The surface this nanobody covered was made mostly of β-strands, with adjoining loops and a bit of helix. It offered greasy side chains to lean against and exposed backbone to hydrogen-bond with, and it belonged to a Rieske domain-containing protein from Candidatus Marsarchaeota.

The target sequence: MCTFVRVCSIDELEVDSPFHFERDGRHYIIVRKPYGVFALDGICTHEYAELWRGFVTDDVVTCPLHLSQFNIRTGEVVTPPAEQPLRVYSVEIRGGEVWADLG

The starting nanobody, a VHH of 125 residues: DVQLVESGGGSVQAGGSLRLSCAASGKSLSDFLVGWFRQAPGKEREGVAAGSSLLGFTYYADSVKGRFTVSLDNAENTVYLQMNSLKPEDTALYYCAAGSDFGASTVRAGSYNYWGQGTQVTVSS

Folding the sequences together gives this model.
């Protein structure tokens, strides 16, 4: 099901600081860059680590537990031990509010 | 939906200047990534400039950097492309585009879901 939900105000997003969002028991991160806003699964695909406790450098989010790395644009694994990608979600801005298609 | 109408194209001698306008209606351009693209005959459409007033972001293709400037007038819901020091290779049909997905690539035409009709720019040597 395609469903845009309101996540936060754009002003709550600090560049390169993964923002945690939870809805219906599922966890997500929102990453703001100077050039865009990205939404991804918030749980690392290796050992269920919480990605909002990790960090963002360049186009990569790094998991805090075993340092798996994922591309924030595509969700693809950049650095093991993770082997499965994160799902990525479309993001719209509506009147300064961040909306994501978490579907 | 947002609707986009370009204007300001025309013919100019090399070294001259033109200012393109893209007026939007329906929705505020502040809610979109905005891009300028151009297409010369027989070539693929290429990104020229992009930006977001909300994010404070601007991008320019290397071929136009330093010569072209994009700006947004929120009160008029209009984006401009100031083109200085024009060269014959700048000759193309110029398009304004708006994209709703802030996670999409700013330089790829496929990232933009609203387009104007285009305005012709011809630069003679």
């Amino acid at each position: 099901m395609c469903t845009f939900v309101r996540v936060c105000s754009i002003d709550e997003l600090e560049v390169d600081s993964p923002f945690h969002f939870e809805r219906d028991g599922r966890h997500y991160i929102i990453v703001r860059k100077p050039y865009g806003v990205f939404a991804l699964d918030g749980i690392c695909t290796h050992e269920y680590a919480e990605l909002w406790r990790g960090f963002v450098t360049d186009d990569v989010v790094t998991c805090p537990l075993h340092l798996s790395q994922f591309n924030i644009r595509t969700g693809e694994v950049v650095t093991p031990p993770a082997e499965q990608p994160l799902r990525v979600y479309s993001v719209e801005i509506r009147g300064g509010e961040v909306w994501a298609d978490l579907g | 939906d947002v609707q986009l109408v370009e204007s300001g194209g025309g013919s100019v001698q090399a070294g001259g200047s033109l200012r393109l306008s893209c007026a939007a209606s329906g929705k505020s351009l502040s809610d979109f990534l905005v891009g300028w693209f151009r297409q010369a005959p027989g070539k693929e459409r290429e990104g020229v400039a992009a930006g977001s007033s909300l994010l404070g972001f601007t991008y320019y293709a290397d071929s136009v950097k330093g010569r072209f400037t994009v700006s947004l007038d929120n009160a008029e819901n209009t984006v401009y492309l100031q083109m200085n020091s024009l060269k014959p290779e700048d000759t193309a049909l110029y398009y304004c585009a708006a994209g709703s997905d802030f996670g999409a690539s700013t330089v790829r035409a496929g990232s933009y879901n609203y387009w104007g009709q285009g305005t012709q720019v011809t630069v003679s040597s």

Every structure and outcome here came from computation rather than measurement. Residues are numbered sequentially along each chain, without an antibody numbering scheme.

In the starting model, all three of the nanobody's binding loops, CDR1, CDR2 and CDR3, reached the target. A script chose the edits and built each variant on the baseline, meaning the best design so far.

With Leu55→Gln in CDR2, the nanobody was predicted to bind far more weakly than the starting baseline. Leucine had rested against the target's Gly36, whereas the glutamine variant could not be placed reliably on the target. Glycine leaves its backbone open to close packing, and a polar amide was probably a poor cover for that spot.

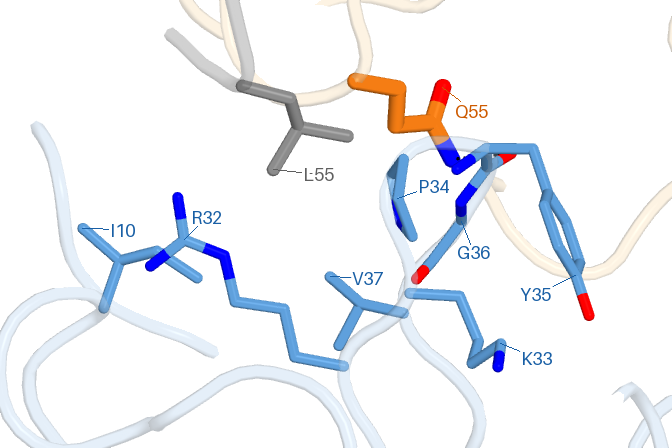
Leu55→Gln near the target's Pro34, Tyr35, Gly36 and Val37, with the old side chain gray, the new one orange and target residues blue. Throughout, dashed lines are the polar contacts of just the one model drawn; only those that persist from model to model count as bonds in the text.

For Asp31→Asn in CDR1, the prediction was much weaker binding than the baseline. Aspartate had lain against the target's Ile93 and Arg94 and hydrogen-bonded to the backbone of Gly95. Asparagine only grazed Ile93 and Gly95, and the nanobody's Leu54 lost the target's Ile10. Since the shape hardly changed, the negative charge near Arg94 may have mattered.

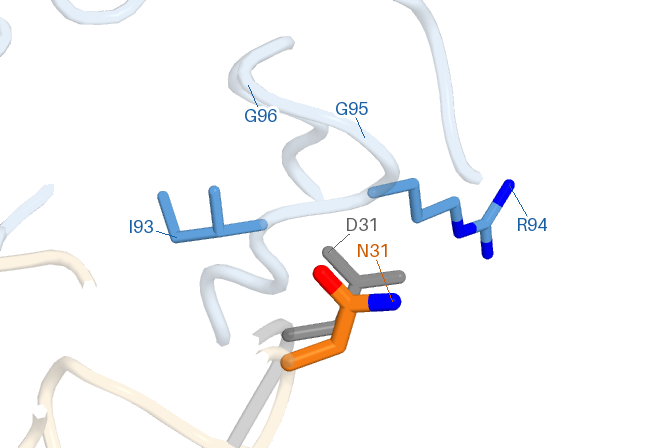
Asp31→Asn beside the target's Ile93, Arg94 and Gly95.

Modeling suggested that Phe102→Ser in CDR3 cost a great deal of affinity. Phe102 had paired its backbone with the target's Val37 and Val91 while packing against Val37 and Ile93. With serine, no convincing bound arrangement emerged. Serine has the same backbone groups, so the missing hydrophobic ring was the likely cause.

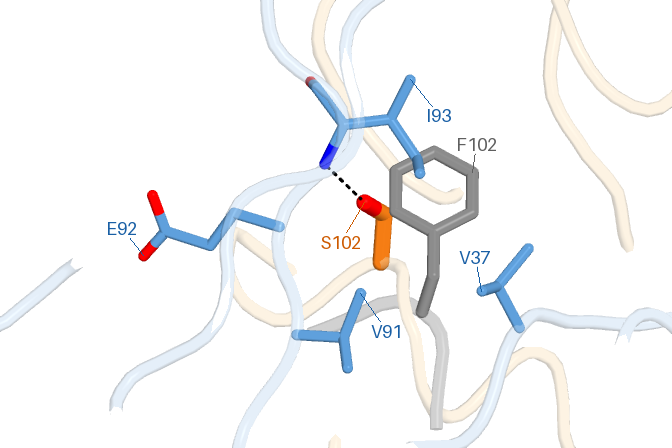
Phe102→Ser among the target's Val37, Val91 and Ile93.

With Leu33→Ile in CDR1, the nanobody was expected to outbind the baseline. Leucine had only brushed the target's Tyr35, and isoleucine made no consistent contact, so the contacts did not explain the gain. This variant became the baseline.

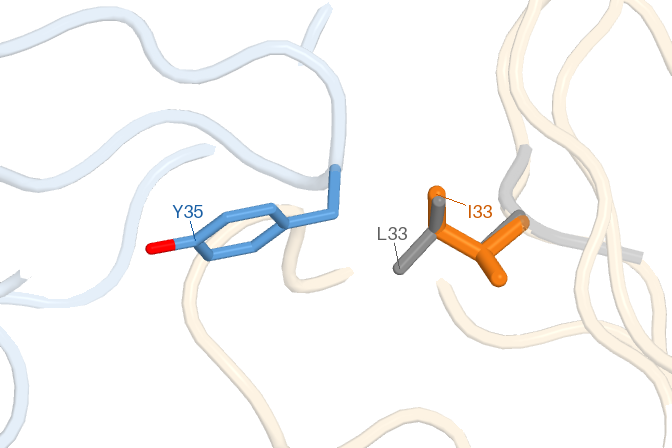
The nanobody's Leu33→Ile edit near the target's Tyr35.

The computed verdict on Phe102→Trp was weaker binding than the new baseline. Tryptophan kept the backbone bonds and the contact with the target's Ile93, but its packing shifted from Val37 to Val91 and Glu92. Next door, the nanobody's Asp101 lost its hold on the target's Ser90 and Val91, suggesting that the larger ring unsettled this neighbor.

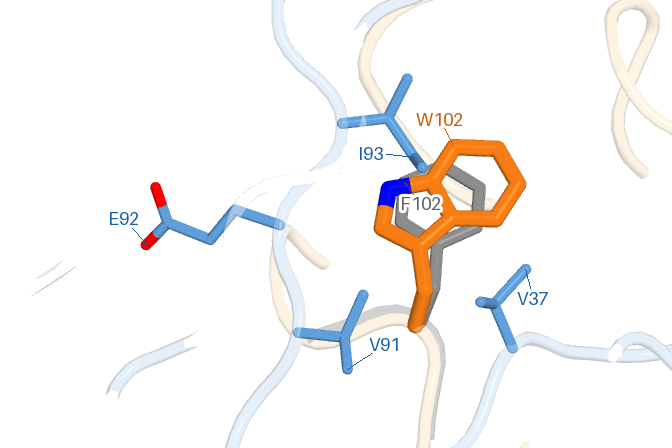
Phe102→Trp with the target's Val37, Val91, Glu92 and Ile93.

Modeling pointed to a large loss of affinity when Gly56→Asp in CDR2 was combined with Asp101→Asn and Phe102→Trp in CDR3. Asp56 skimmed the target's Pro34, Asn101 kept aspartate's contacts, and Trp102 kept the backbone pairing. The nanobody's Leu54 and Leu55 picked up the target's Arg32 and Pro34, respectively, while its Ser100 lost the target's Glu92. These changes did not readily explain the drop, and no single edit could be blamed.

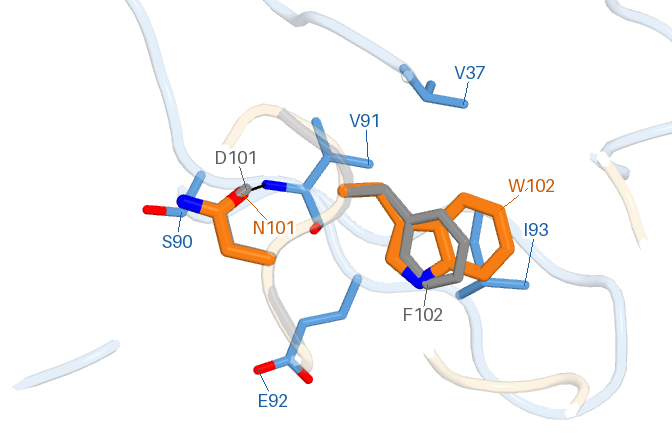
Phe102→Trp and Asp101→Asn beside the target's Val37, Ser90, Val91 and Ile93.

Carrying Ile33→Phe, the nanobody was predicted to track the baseline closely. The ring reached the target's Gly36, where isoleucine had made no lasting contact, but the extra touch brought no clear benefit. The baseline kept Ile33.

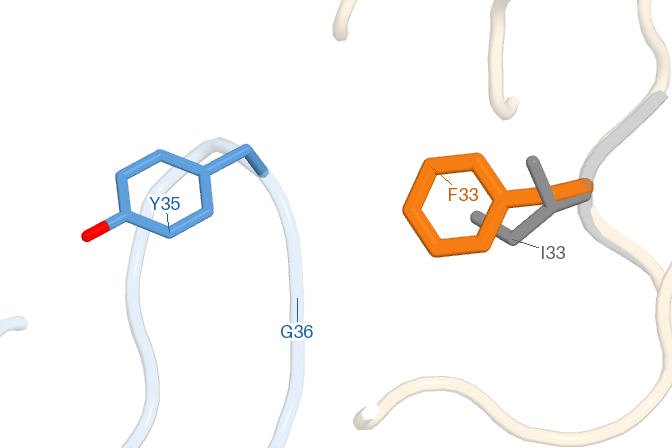
The nanobody's Ile33→Phe edit near the target's Tyr35 and Gly36.

For Leu55→Gly, predicted binding fell far below the baseline. The side chain that had covered the target's Gly36 was gone, and the model found no trustworthy placement for the nanobody. Together with the glutamine result, this suggested that the position needed nonpolar bulk.

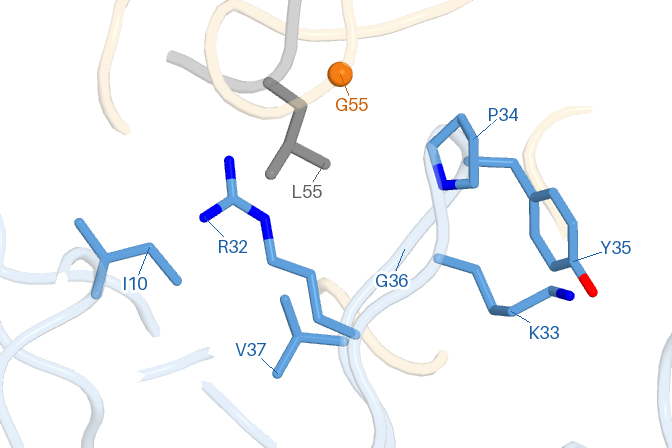
Leu55→Gly near the target's Pro34, Tyr35, Gly36 and Val37.

Modeling indicated that Asp101→Tyr, Gly103→Leu and Thr106→Phe, all in CDR3, together reduced affinity sharply. The loop changed partners. Tyr101 took over the backbone pairing with the target's Val37 from Phe102 and Gly103, and Phe102 now leaned on the target's Phe38, Ser90 and Val91. Leu103 made a backbone hydrogen bond to the target's Arg73, and Phe106 settled on its Tyr35. The new contacts apparently could not replace the original alignment, though the edits' separate effects were unknown.

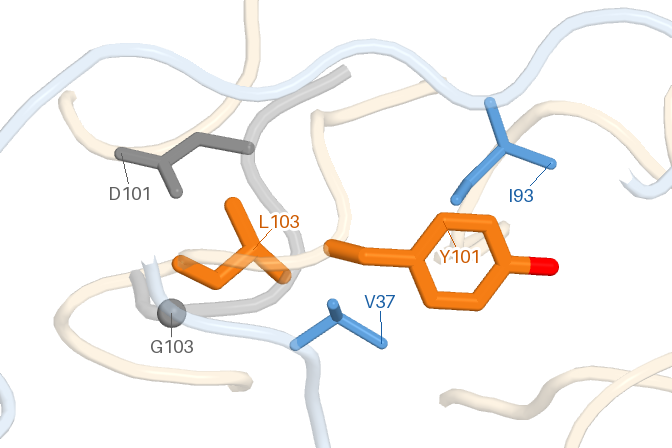
Asp101→Tyr and Gly103→Leu near the target's Val37 and Ile93, with the old nanobody laid onto the new pose.

With Asp101→Glu in place, the nanobody was expected to bind far less well than the baseline. Aspartate had nestled against the target's Ser90 and hydrogen-bonded to the backbone of Val91, while glutamate made only a hydrogen bond to Ser90. The charge was unchanged, so the extra carbon probably carried the polar tip out of position.

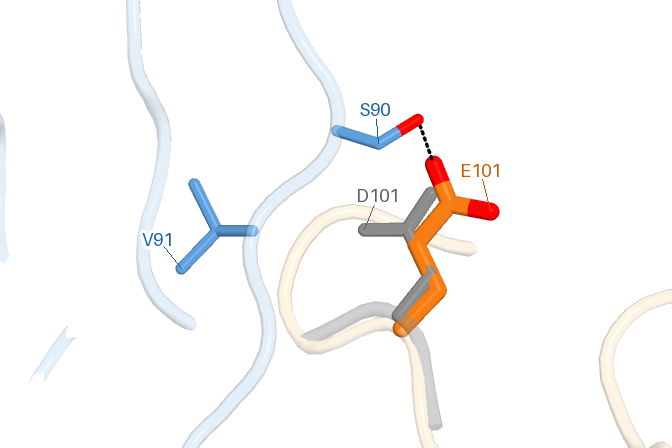
Asp101→Glu beside the target's Ser90 and Val91.

For Ile33→Phe and Val34→Met in CDR1, together with Asp101→Asn, the prediction was stronger binding than the baseline. Phe33 lay against the target's Tyr35 and Gly36, Met34 stayed off the interface like the valine before it, and Asn101 preserved aspartate's contacts. The nanobody's Leu55 also gained the target's Pro34. Phe33 alone had made little difference, and the credit could not be assigned to any one edit. All three entered the baseline.

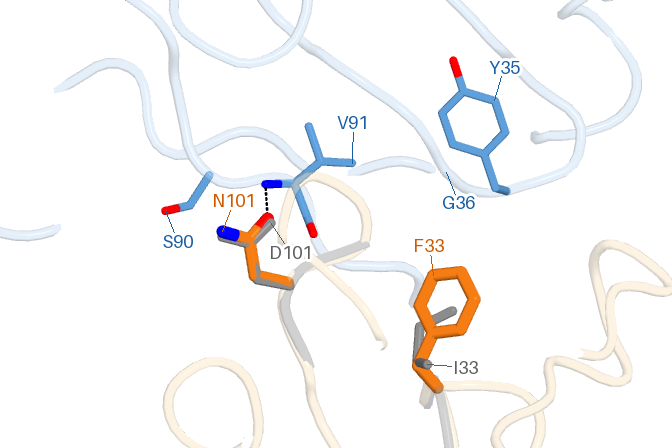
Asp101→Asn and Ile33→Phe with the target's Tyr35, Gly36, Ser90 and Val91.

Modeling suggested that, with Gly56→Asp alone, the nanobody roughly retained its affinity. Neither residue held a contact with the target, which may be why the added charge was tolerated on this baseline. The edit was not carried forward.

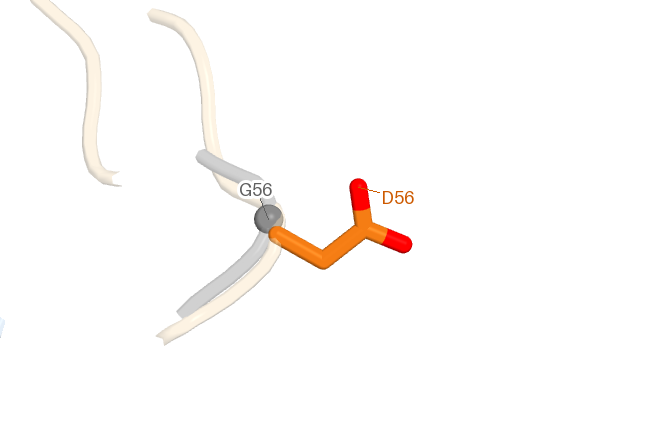
Gly56→Asp, with no target residue close enough to be drawn.

With Asp31→Tyr, Gly103→Trp and Thr106→Val included, the nanobody was predicted to fall far short of the baseline. No dependable complex emerged. Asp31 had bonded to the backbone of the target's Gly95 and Gly103 to that of its Val37, while Thr106 had only skimmed its Tyr35. A bulky ring at either of the first two sites could plausibly have disrupted the fit, but the edits were not separated.

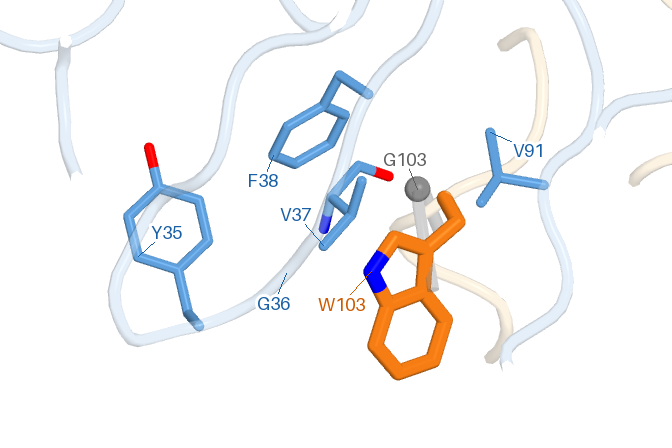
Gly103→Trp near the target's Tyr35, Val37, Phe38 and Val91.

The computed verdict on Asp31→Ile was binding far weaker than the baseline's. Isoleucine lost the hydrogen bond to the target's Gly95 and scarcely met Ile93 and Arg94. The nanobody's Leu54, Leu55 and Phe102 also lost contact or packing with the target's Ile10, Pro34 and Val37, respectively. As with asparagine, removing the carboxylate seemed to loosen the interface well beyond the edit.

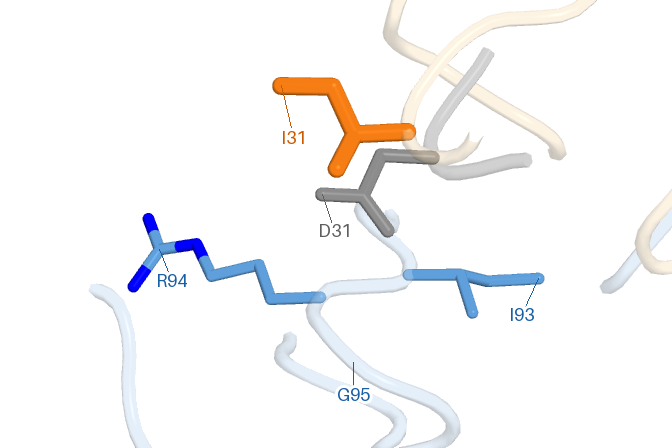
Asp31→Ile beside the target's Ile93, Arg94 and Gly95.

Modeling indicated that affinity held about steady with Ser52→Asn in CDR2 plus Phe102→Trp and Thr106→Pro. Asn52 and Pro106 made only glancing contact with the target's Pro34 and Tyr35. Trp102 kept phenylalanine's contacts and added the target's Glu92. Elsewhere on the nanobody, Leu55 gained the target's Ile10, while Asp31 and Ser100 lost its Arg94 and Glu92. Tryptophan thus seemed tolerable in this company, but the baseline stood.

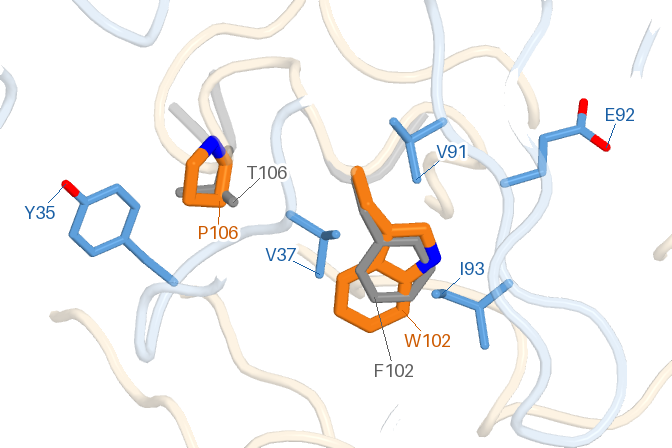
Phe102→Trp and Thr106→Pro with the target's Tyr35, Val37, Glu92 and Ile93.

Given Asn101→Leu, the nanobody was expected to bind much more weakly than the baseline. Asparagine had sat against the target's Ser90 and bonded to the backbone of Val91, whereas leucine merely brushed those residues and Glu92. Leucine is similar in size but has no polar tip, so the lost hydrogen bond was a likely reason.

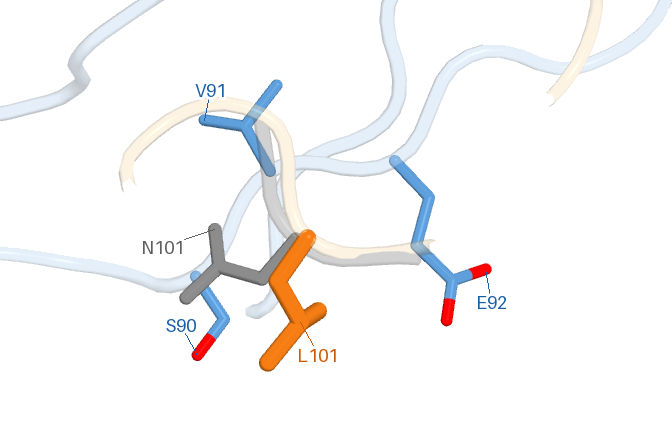
Asn101→Leu beside the target's Ser90, Val91 and Glu92.

For Gly99→Leu in CDR3, predicted binding improved on the baseline. Neither residue consistently touched the target, so the contacts offered no explanation. Replacing a flexible glycine may have steadied the loop just ahead of its contact residues. Leu99 joined the baseline.

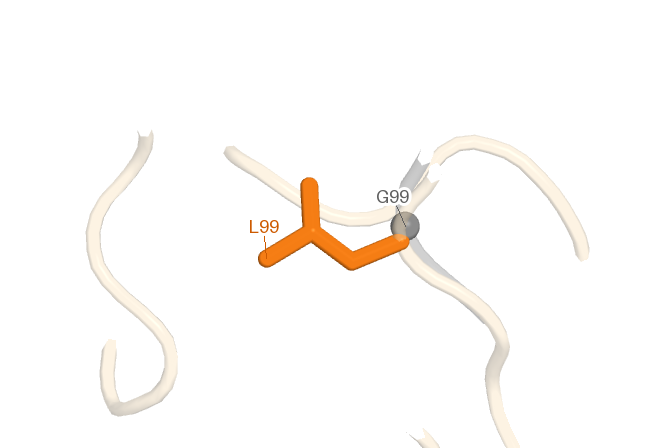
Gly99→Leu, with no target residue near enough to be drawn.

Modeling suggested that Phe102→Ile brought a steep loss of affinity. Isoleucine kept the backbone bonds, still met the target's Val37 and Ile93, and added packing against Val91, so the contacts alone did not account for the drop. A branched side chain perhaps filled this patch less well than a flat ring.

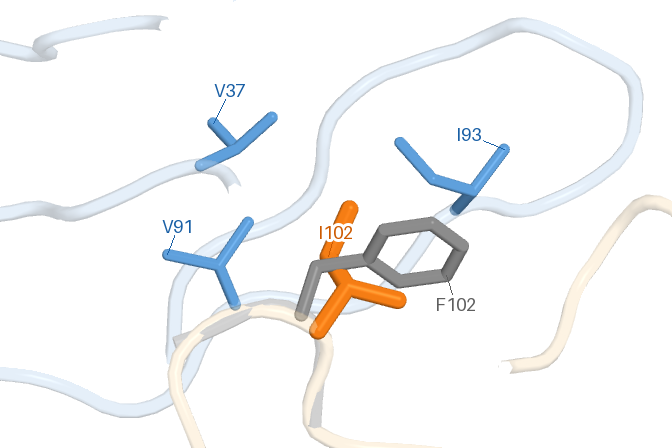
Phe102→Ile among the target's Val37, Val91 and Ile93.

The best design overall was the baseline established by Gly99→Leu, which also differed from the start by Leu33→Phe, Val34→Met and Asp101→Asn. Its interface was modeled with confidence, and it was predicted to bind far better than the starting nanobody.

The final sequence: DVQLVESGGGSVQAGGSLRLSCAASGKSLSDFFMGWFRQAPGKEREGVAAGSSLLGFTYYADSVKGRFTVSLDNAENTVYLQMNSLKPEDTALYYCAALSNFGASTVRAGSYNYWGQGTQVTVSS

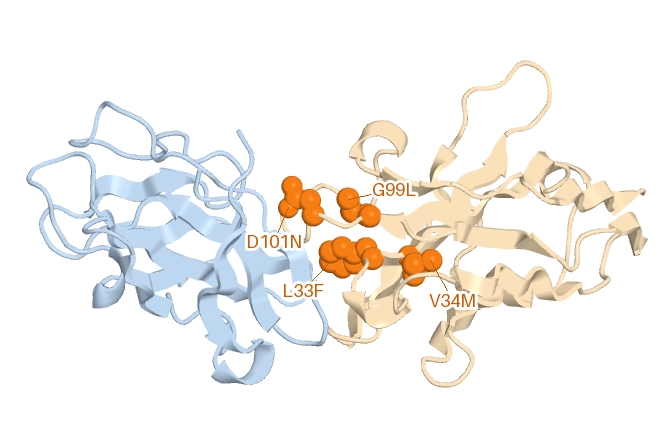
The final complex, with the target pale blue, the nanobody pale orange and side chains that differ from the start shown as orange spheres.

Against this target, the predictions favored a CDR3 whose backbone paired with the target's Val37 and Val91 through Phe102 and Gly103. Position 102 called for an aromatic ring, with phenylalanine the dependable choice and tryptophan tolerated in only one combination. Position 101 called for a short polar side chain, asparagine or aspartate, able to reach the target's Val91 backbone. In the other loops, the models favored aspartate at 31, beside the target's Arg94 and Gly95, and leucine at 55, over its Gly36. The nanobody's Leu54, Phe57 and Ser100 completed the interface but were never varied.

The predictions argued against neutral replacements for Asp31, a polar or absent side chain at 55, a longer or greasy one at 101, and losing the ring at 102. Bulk at 103 looked risky too, though it was only tried alongside other edits. The predicted gains came from keeping those central contacts intact while changing hydrophobic residues at the edge of the interface or adding them away from it, as at nanobody positions 33 and 99.